# Substitutions in an antibody Fv against a bacterial multi-ubiquitin domain protein

A glutamate on a short helix sat in the middle of this site, with a tryptophan, a serine and an aspartate of the antibody's heavy chain gathered around it. It belonged to the target, a bacterial multi-ubiquitin domain-containing protein.

Target sequence: MNQVDSQSAAAQQVPPAAKPDKHVVTVTVDGQAKEVARGNHLVSEFKASVGVPADYELDQVVDGEFKPLADDATLHIKGGEVFVSHVRRGGSS

Starting Fv: VH: QVQLKQSGPGLVQPSQSLSITCTVSGFSLNRYGSHWVRQSPGKGLEWLGVIWSTGVPTYNTPFTSRLSINKDNSKSQVFFKMNSLQSNDTAIYYCARDNKREPGVLEYWGQGTLVTVSA VL: DILLTQSPVILSVSPGERVSFSCRASQSVGKYLHWYQQRTNGSPRLLIKYASTLADGIPSRFSGSGSGTDFTLSINSVESEDIADYYCQQSYSLPLTFGAGTKLELK

Predicted starting complex, target first:
Amino acid sequence: MNQVDSQSAAAQQVPPAAKPDKHVVTVTVDGQAKEVARGNHLVSEFKASVGVPADYELDQVVDGEFKPLADDATLHIKGGEVFVSHVRRGGSS
Amino acid sequence: QVQLKQSGPGLVQPSQSLSITCTVSGFSLNRYGSHWVRQSPGKGLEWLGVIWSTGVPTYNTPFTSRLSINKDNSKSQVFFKMNSLQSNDTAIYYCARDNKREPGVLEYWGQGTLVTVSA
Amino acid sequence: DILLTQSPVILSVSPGERVSFSCRASQSVGKYLHWYQQRTNGSPRLLIKYASTLADGIPSRFSGSGSGTDFTLSINSVESEDIADYYCQQSYSLPLTFGAGTKLELK
């Protein structure tokens, strides 16, 4: 079989060589690894992208402290950031 | 004033690809999400995916393998491409814009593109 | 995925009557429930966002209520231009999902 399915399908089955400028980085959200674009995110859109419900609060863990992120804030993602989410409880934090 | 104008083919043969361009005016694509929704008699209104203000796409799971959404902010254009169309992909395809504070609230819609996949 | 169930399928009313549309979610969506109008040959048009907030340019005869799983769209005095299909949509989580719609027609 000169054009075996695996070789004929190589263009279909072989992904293009990975492009080095696609900066998908890994963050942790509620203990789960998530792949997201490196760079600036709107927090509301970031929550939707990583499966955090719209009415949940998103906190970033920075130096052992939980820092709440407003939905309209800009979040700069470099990779390795740690987030937790939770139902809003009506208190600050 | 905000407008979304759609292009693309009306008639597609089975197994072919669908390409639709949504050209926007009255706002910048880098400030809003651009969603794609189709409407068919069998499944009604069905969300297909979004390209977020930042340029990251998110696809509805059944379409992940055959859907690509891209944009060019400088041209104010969003590009929708879906491969391997079959007859049950016959639908009206819409682009729609959300609000950056209100993701997923589809405030403005294109006029729709009727796509017929011959049986 | 969050299922939205609209009822009834068809509403037949006379001009000037009050009408209500029901939407029920398979799980709580909080207030993240939106309503759209679609006239024949038209695109969907946002009417109500977040259960009860009128979208810009929408006449005050339209109103919305509810939270959690049970939502209502109302028109307090139907006009002929209100003849359309009406859809609910949730944005609580992806994928975004829509109800199957309720058709409003005049007697």

Nothing was measured at the bench, and every structure and binding effect here was a model's prediction. Antibody residues are labelled heavy or light and numbered sequentially along each chain; numbered residues without a chain label are the target's.

That glutamate, Glu45, initially accepted a hydrogen bond from heavy Ser53, lay against heavy Trp52 and sat near the like charge of heavy Asp98. The light chain covered Ala48 and the loop from Pro53 to Asp55.

## Light Y92M

Methionine in place of light Tyr92, in CDR-L3, left predicted binding about the same. The tyrosine had rested against Pro53 and Asp55, hydrogen-bonded to Asp55 and shared a main-chain hydrogen bond with Ala54. In a shifted pose, methionine touched only Pro53. The contacts did not explain why those losses cost so little. The starting design remained the running best.

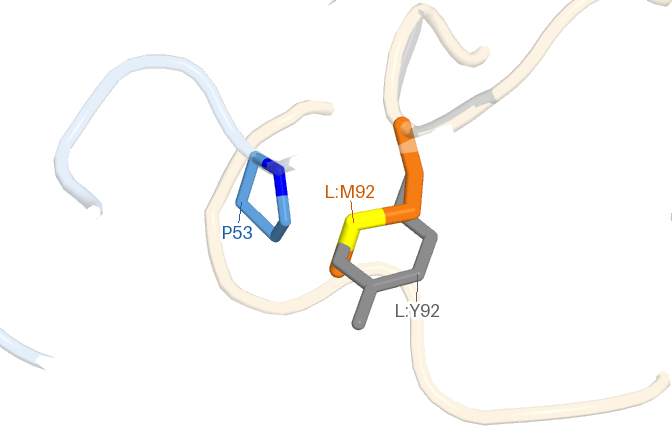
Light Y92M beside Pro53, with the old binder laid onto the new pose, the old side chain gray, the new one orange and the target blue. The close-ups each come from a single predicted structure, whose polar contacts are dashed; the text counts only contacts that most of the models share.

## Heavy P103R

The model made this CDR-H3 variant far less likely to bind. Heavy Pro103 had sat against Ser44 on the helix, and with arginine there the complex could not be placed reliably. A long, charged side chain probably did not fit where the compact ring had been.

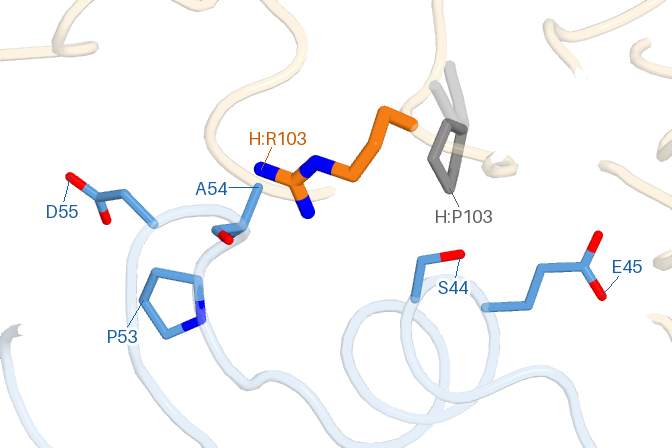
Heavy P103R laid onto the earlier pose, near Ser44, Glu45 and Pro53 to Asp55.

## Heavy T54M

This CDR-H2 substitution was predicted to strengthen binding. Heavy Thr54 had reached only His41, whereas methionine, after a shift in pose, lay across Asn40, His41 and Thr74. Its longer, flexible, nonpolar side chain plausibly buried more surface. The variant became the running best.

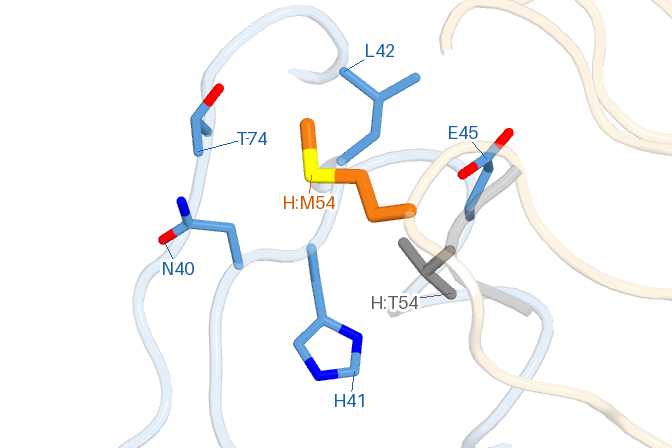
Heavy T54M with Asn40, His41, Leu42, Glu45 and Thr74.

## Heavy M54D

Aspartate at the same position underperformed badly in silico. Methionine's contacts with Asn40, His41 and Thr74 gave way to an uncertain pose. A short carboxylate would cover less of that patch, be costly to bury and add negative charge near Glu45. Heavy Met54 was kept.

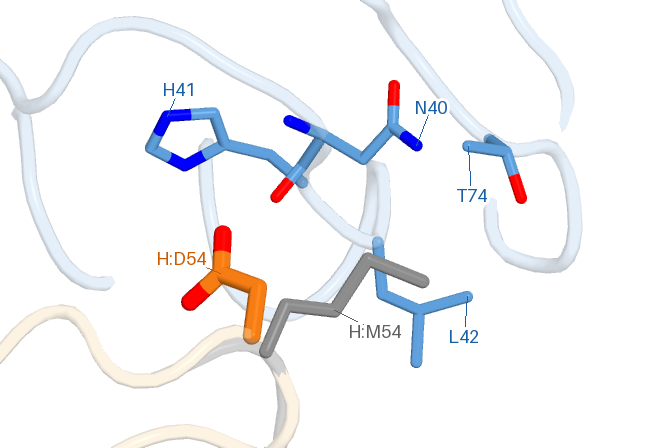
Heavy M54D laid onto the earlier pose, with Asn40, His41, Leu42 and Thr74.

## Heavy Y32P

Proline for heavy Tyr32, in CDR-H1, was predicted to diminish binding. Both residues only grazed Glu45, so direct contacts offered no explanation. The pose moved, perhaps because proline reshaped the loop or the missing ring had supported its neighbours. The tyrosine stayed.

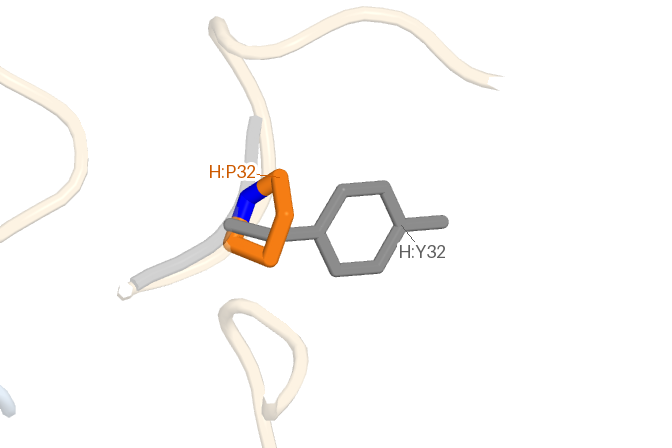
Heavy Y32P, with the old binder laid onto the new pose and no target residue close enough to draw.

## Heavy S53G

With glycine at this CDR-H2 position, the Fv was much less likely to bind, by the model. Heavy Ser53 had held Glu45 through both its backbone and its hydroxyl, and the variant found no dependable pose. Losing the hydroxyl presumably deprived the carboxylate of a partner, and glycine may also have loosened the loop.

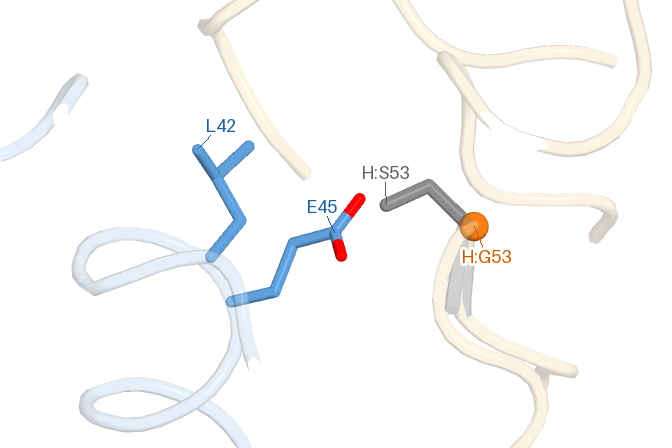
Heavy S53G laid onto the earlier pose, beside Leu42 and Glu45.

## Light L94Q

Glutamine for light Leu94, in CDR-L3, was predicted to boost binding. Leucine had simply leaned on Ala48, while the amide hydrogen-bonded to that residue's backbone, suggesting that a polar partner suited this part of the helix. As the pose adjusted, heavy Met54 gained Ala37 and Gly39, and heavy Val56 gained Val36. The running best now carried heavy T54M + light L94Q.

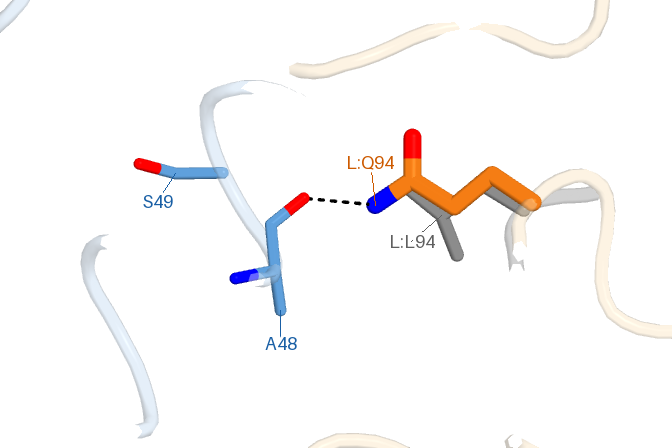
Light L94Q near Ala48 and Ser49, with the old binder laid onto the new pose.

## Heavy P103L

Leucine here was predicted to weaken binding sharply. In the running best, heavy Pro103 touched Ser44, Glu45 and Ala48; leucine kept only the first two. The pose shifted, separating heavy Trp52 from Ser49 and heavy Met54 from Ala37 and Gly39. New contacts of heavy Met54 with Thr74 and heavy Val56 with His41 apparently did not compensate.

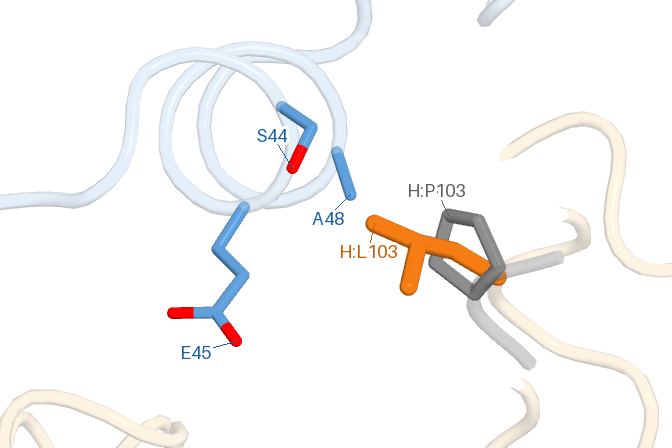
Heavy P103L with Ser44, Glu45 and Ala48, the old binder laid onto the new pose.

## Heavy W52R

Replacing heavy Trp52 of CDR-H2 with arginine made modelled binding far less likely. The indole had spanned Glu45, Ala48 and Ser49, and no trustworthy pose emerged without it. Although arginine could in principle pair with Glu45, this helix face seemed to need a broad, flat partner more than a countercharge.

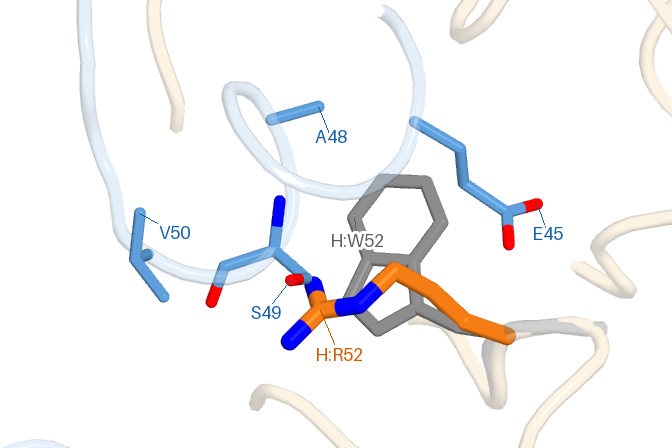
Heavy W52R laid onto the earlier pose, with Glu45, Ala48, Ser49 and Val50.

## Heavy V56P

This CDR-H2 variant underperformed the running best by a wide margin in silico. Heavy Val56 had covered Val36 and Ala37 on a strand, but proline retained only Ala37. In the shifted pose, heavy Met54 left Ala37 and Gly39 and heavy Lys100 left Glu45, although the backbone of heavy Arg101 gained a hydrogen bond to Ser44. Proline's restricted backbone may have distorted the loop.

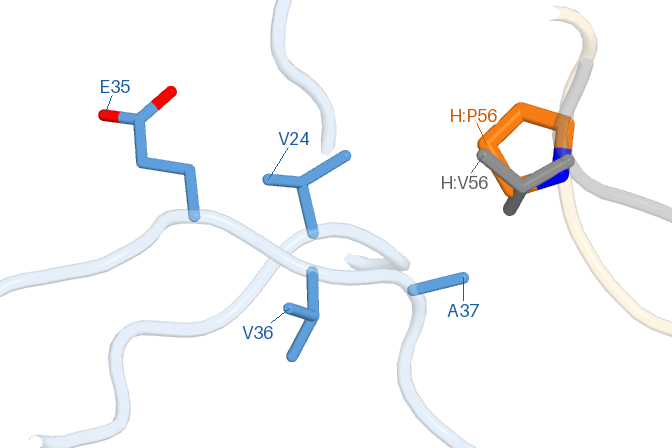
Heavy V56P with Val24, Glu35, Val36 and Ala37.

## Light Y32F

Removing the hydroxyl from light Tyr32, in CDR-L1, was predicted to diminish binding greatly. Phenylalanine still lay against Ala54 and Asp55, so local contacts did not account for the drop. The losses were in the heavy chain, where heavy Trp52 left Ser49 and heavy Met54 left Ala37 and Gly39. The hydroxyl may have helped set the Fv's orientation.

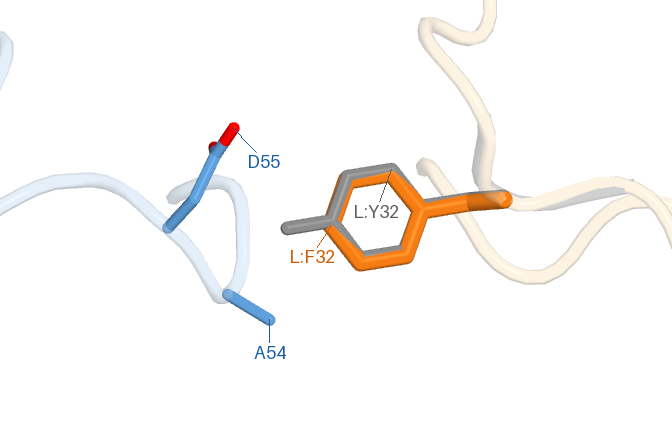
Light Y32F beside Ala54 and Asp55, with the old binder laid onto the new pose.

## Heavy P103T

Threonine at heavy position 103 also underperformed severely in silico. Like leucine, it kept Ser44 and Glu45, lost Ala48, and cost heavy Trp52 and heavy Met54 the same contacts. The shift did give light Tyr32 a hydrogen bond to the Asp55 backbone and brought light Gln94 against Ala48. Since charged, hydrophobic and small polar replacements all fared poorly, proline's shape and backbone constraint were probably what mattered.

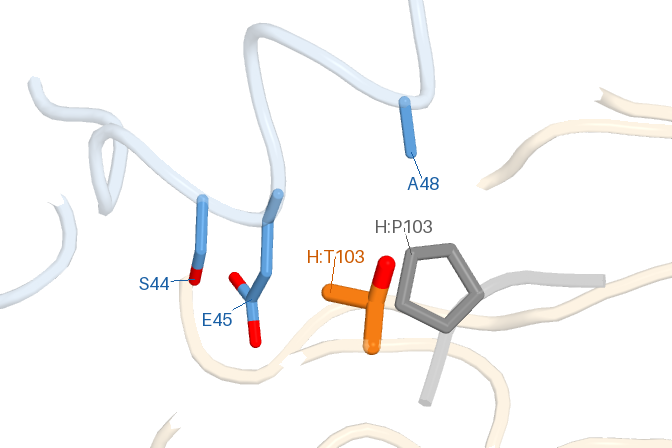
Heavy P103T with Ser44, Glu45 and Ala48.

## Heavy T58K

Lysine at this CDR-H2 position was predicted to weaken binding greatly. Heavy Thr58 had only brushed Ser49, whereas lysine hydrogen-bonded to its backbone. The Fv adopted a different pose, however, so the new bond may have come at the expense of the overall fit.

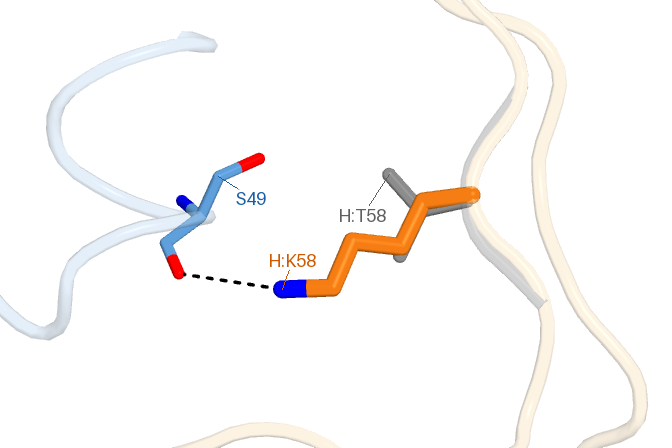
Heavy T58K near Ser49, with the old binder laid onto the new pose.

## Heavy T58Y

By the model, tyrosine there likewise left the Fv much less likely to bind. Like threonine, it scarcely reached Ser49. As the pose shifted, heavy Trp52 exchanged packing against Ser49 for a hydrogen bond, heavy Met54 traded Ala37 and Gly39 for Thr74, and heavy Val56 gained His41. Both results suggested that this position needed to stay small, and threonine was retained.

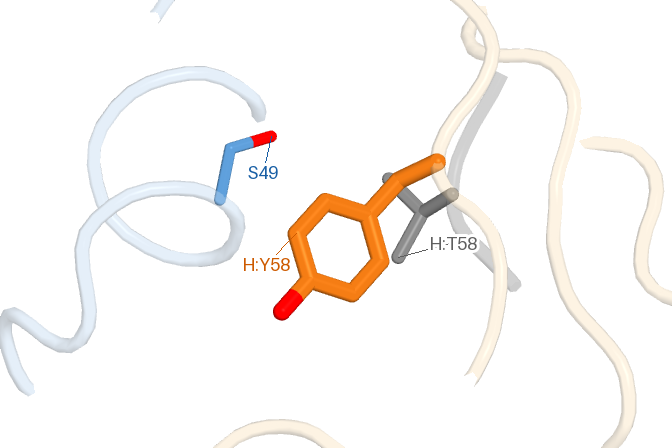
Heavy T58Y near Ser49.

## Light Y92M on heavy T54M + light L94Q

In this background, methionine at light position 92 outperformed the running best in silico. It gave up tyrosine's contact with Pro53 and hydrogen bond to Asp55, but this time preserved the main-chain bond with Ala54 and lay against Asp55 and Tyr56. Heavy Pro103 lost touch with Glu45 as the pose shifted. The two earlier substitutions had plausibly positioned CDR-L3 so that a once neutral change could help, and it was kept.

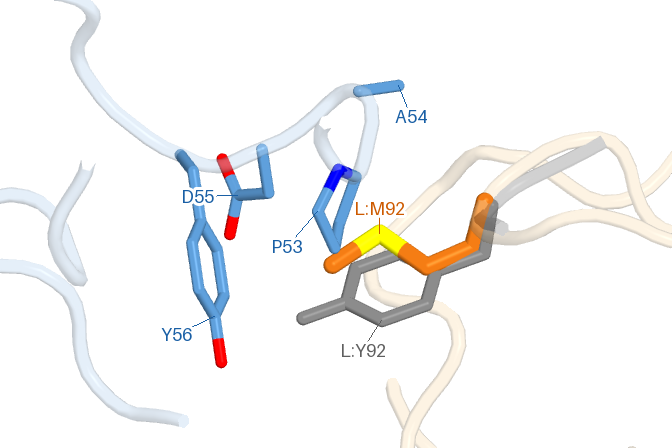
Light Y92M with Pro53, Ala54, Asp55 and Tyr56.

## Heavy T54M + light Y92M + light L94Q

The best design overall combined these three substitutions. It had a confidently modelled interface and was predicted to be far more likely to bind than the starting Fv.

Final Fv: VH: QVQLKQSGPGLVQPSQSLSITCTVSGFSLNRYGSHWVRQSPGKGLEWLGVIWSMGVPTYNTPFTSRLSINKDNSKSQVFFKMNSLQSNDTAIYYCARDNKREPGVLEYWGQGTLVTVSA VL: DILLTQSPVILSVSPGERVSFSCRASQSVGKYLHWYQQRTNGSPRLLIKYASTLADGIPSRFSGSGSGTDFTLSINSVESEDIADYYCQQSMSQPLTFGAGTKLELK

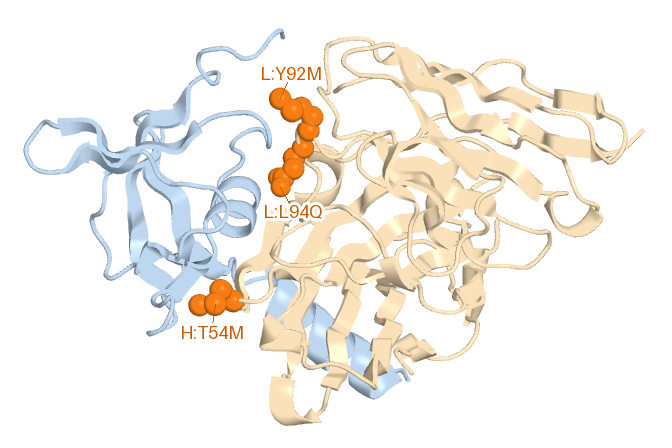
The whole final complex, with the target pale blue, the binder pale orange and the side chains that differ from the start as orange spheres.

## What this target wants from a binder

The predictions favored a close fit around the Glu45 helix: a broad aromatic at heavy Trp52, a small hydrogen-bond donor at heavy Ser53 and a rigid ring at heavy Pro103. Heavy Lys100 also bonded to Ser44 through its backbone, but neither it nor heavy Asp98, still close to Glu45, was varied.

Around that core, the model preferred flexible methionines at heavy 54 and, once the other two substitutions were present, light 92. It also favored valine at heavy 56 against the strand, an amide at light 94 for the Ala48 backbone, and tyrosine at position 32 of both chains.

The predictions argued against aspartate at heavy 54, arginine in place of the rings facing the helix, large side chains at heavy 58, new prolines in CDR-H1 or CDR-H2, and removal of the hydroxyl at heavy 53 or light 32. Several poor variants gained a contact while drawing heavy Met54 away from Ala37 and Gly39, so a substitution was best judged across the whole modelled interface.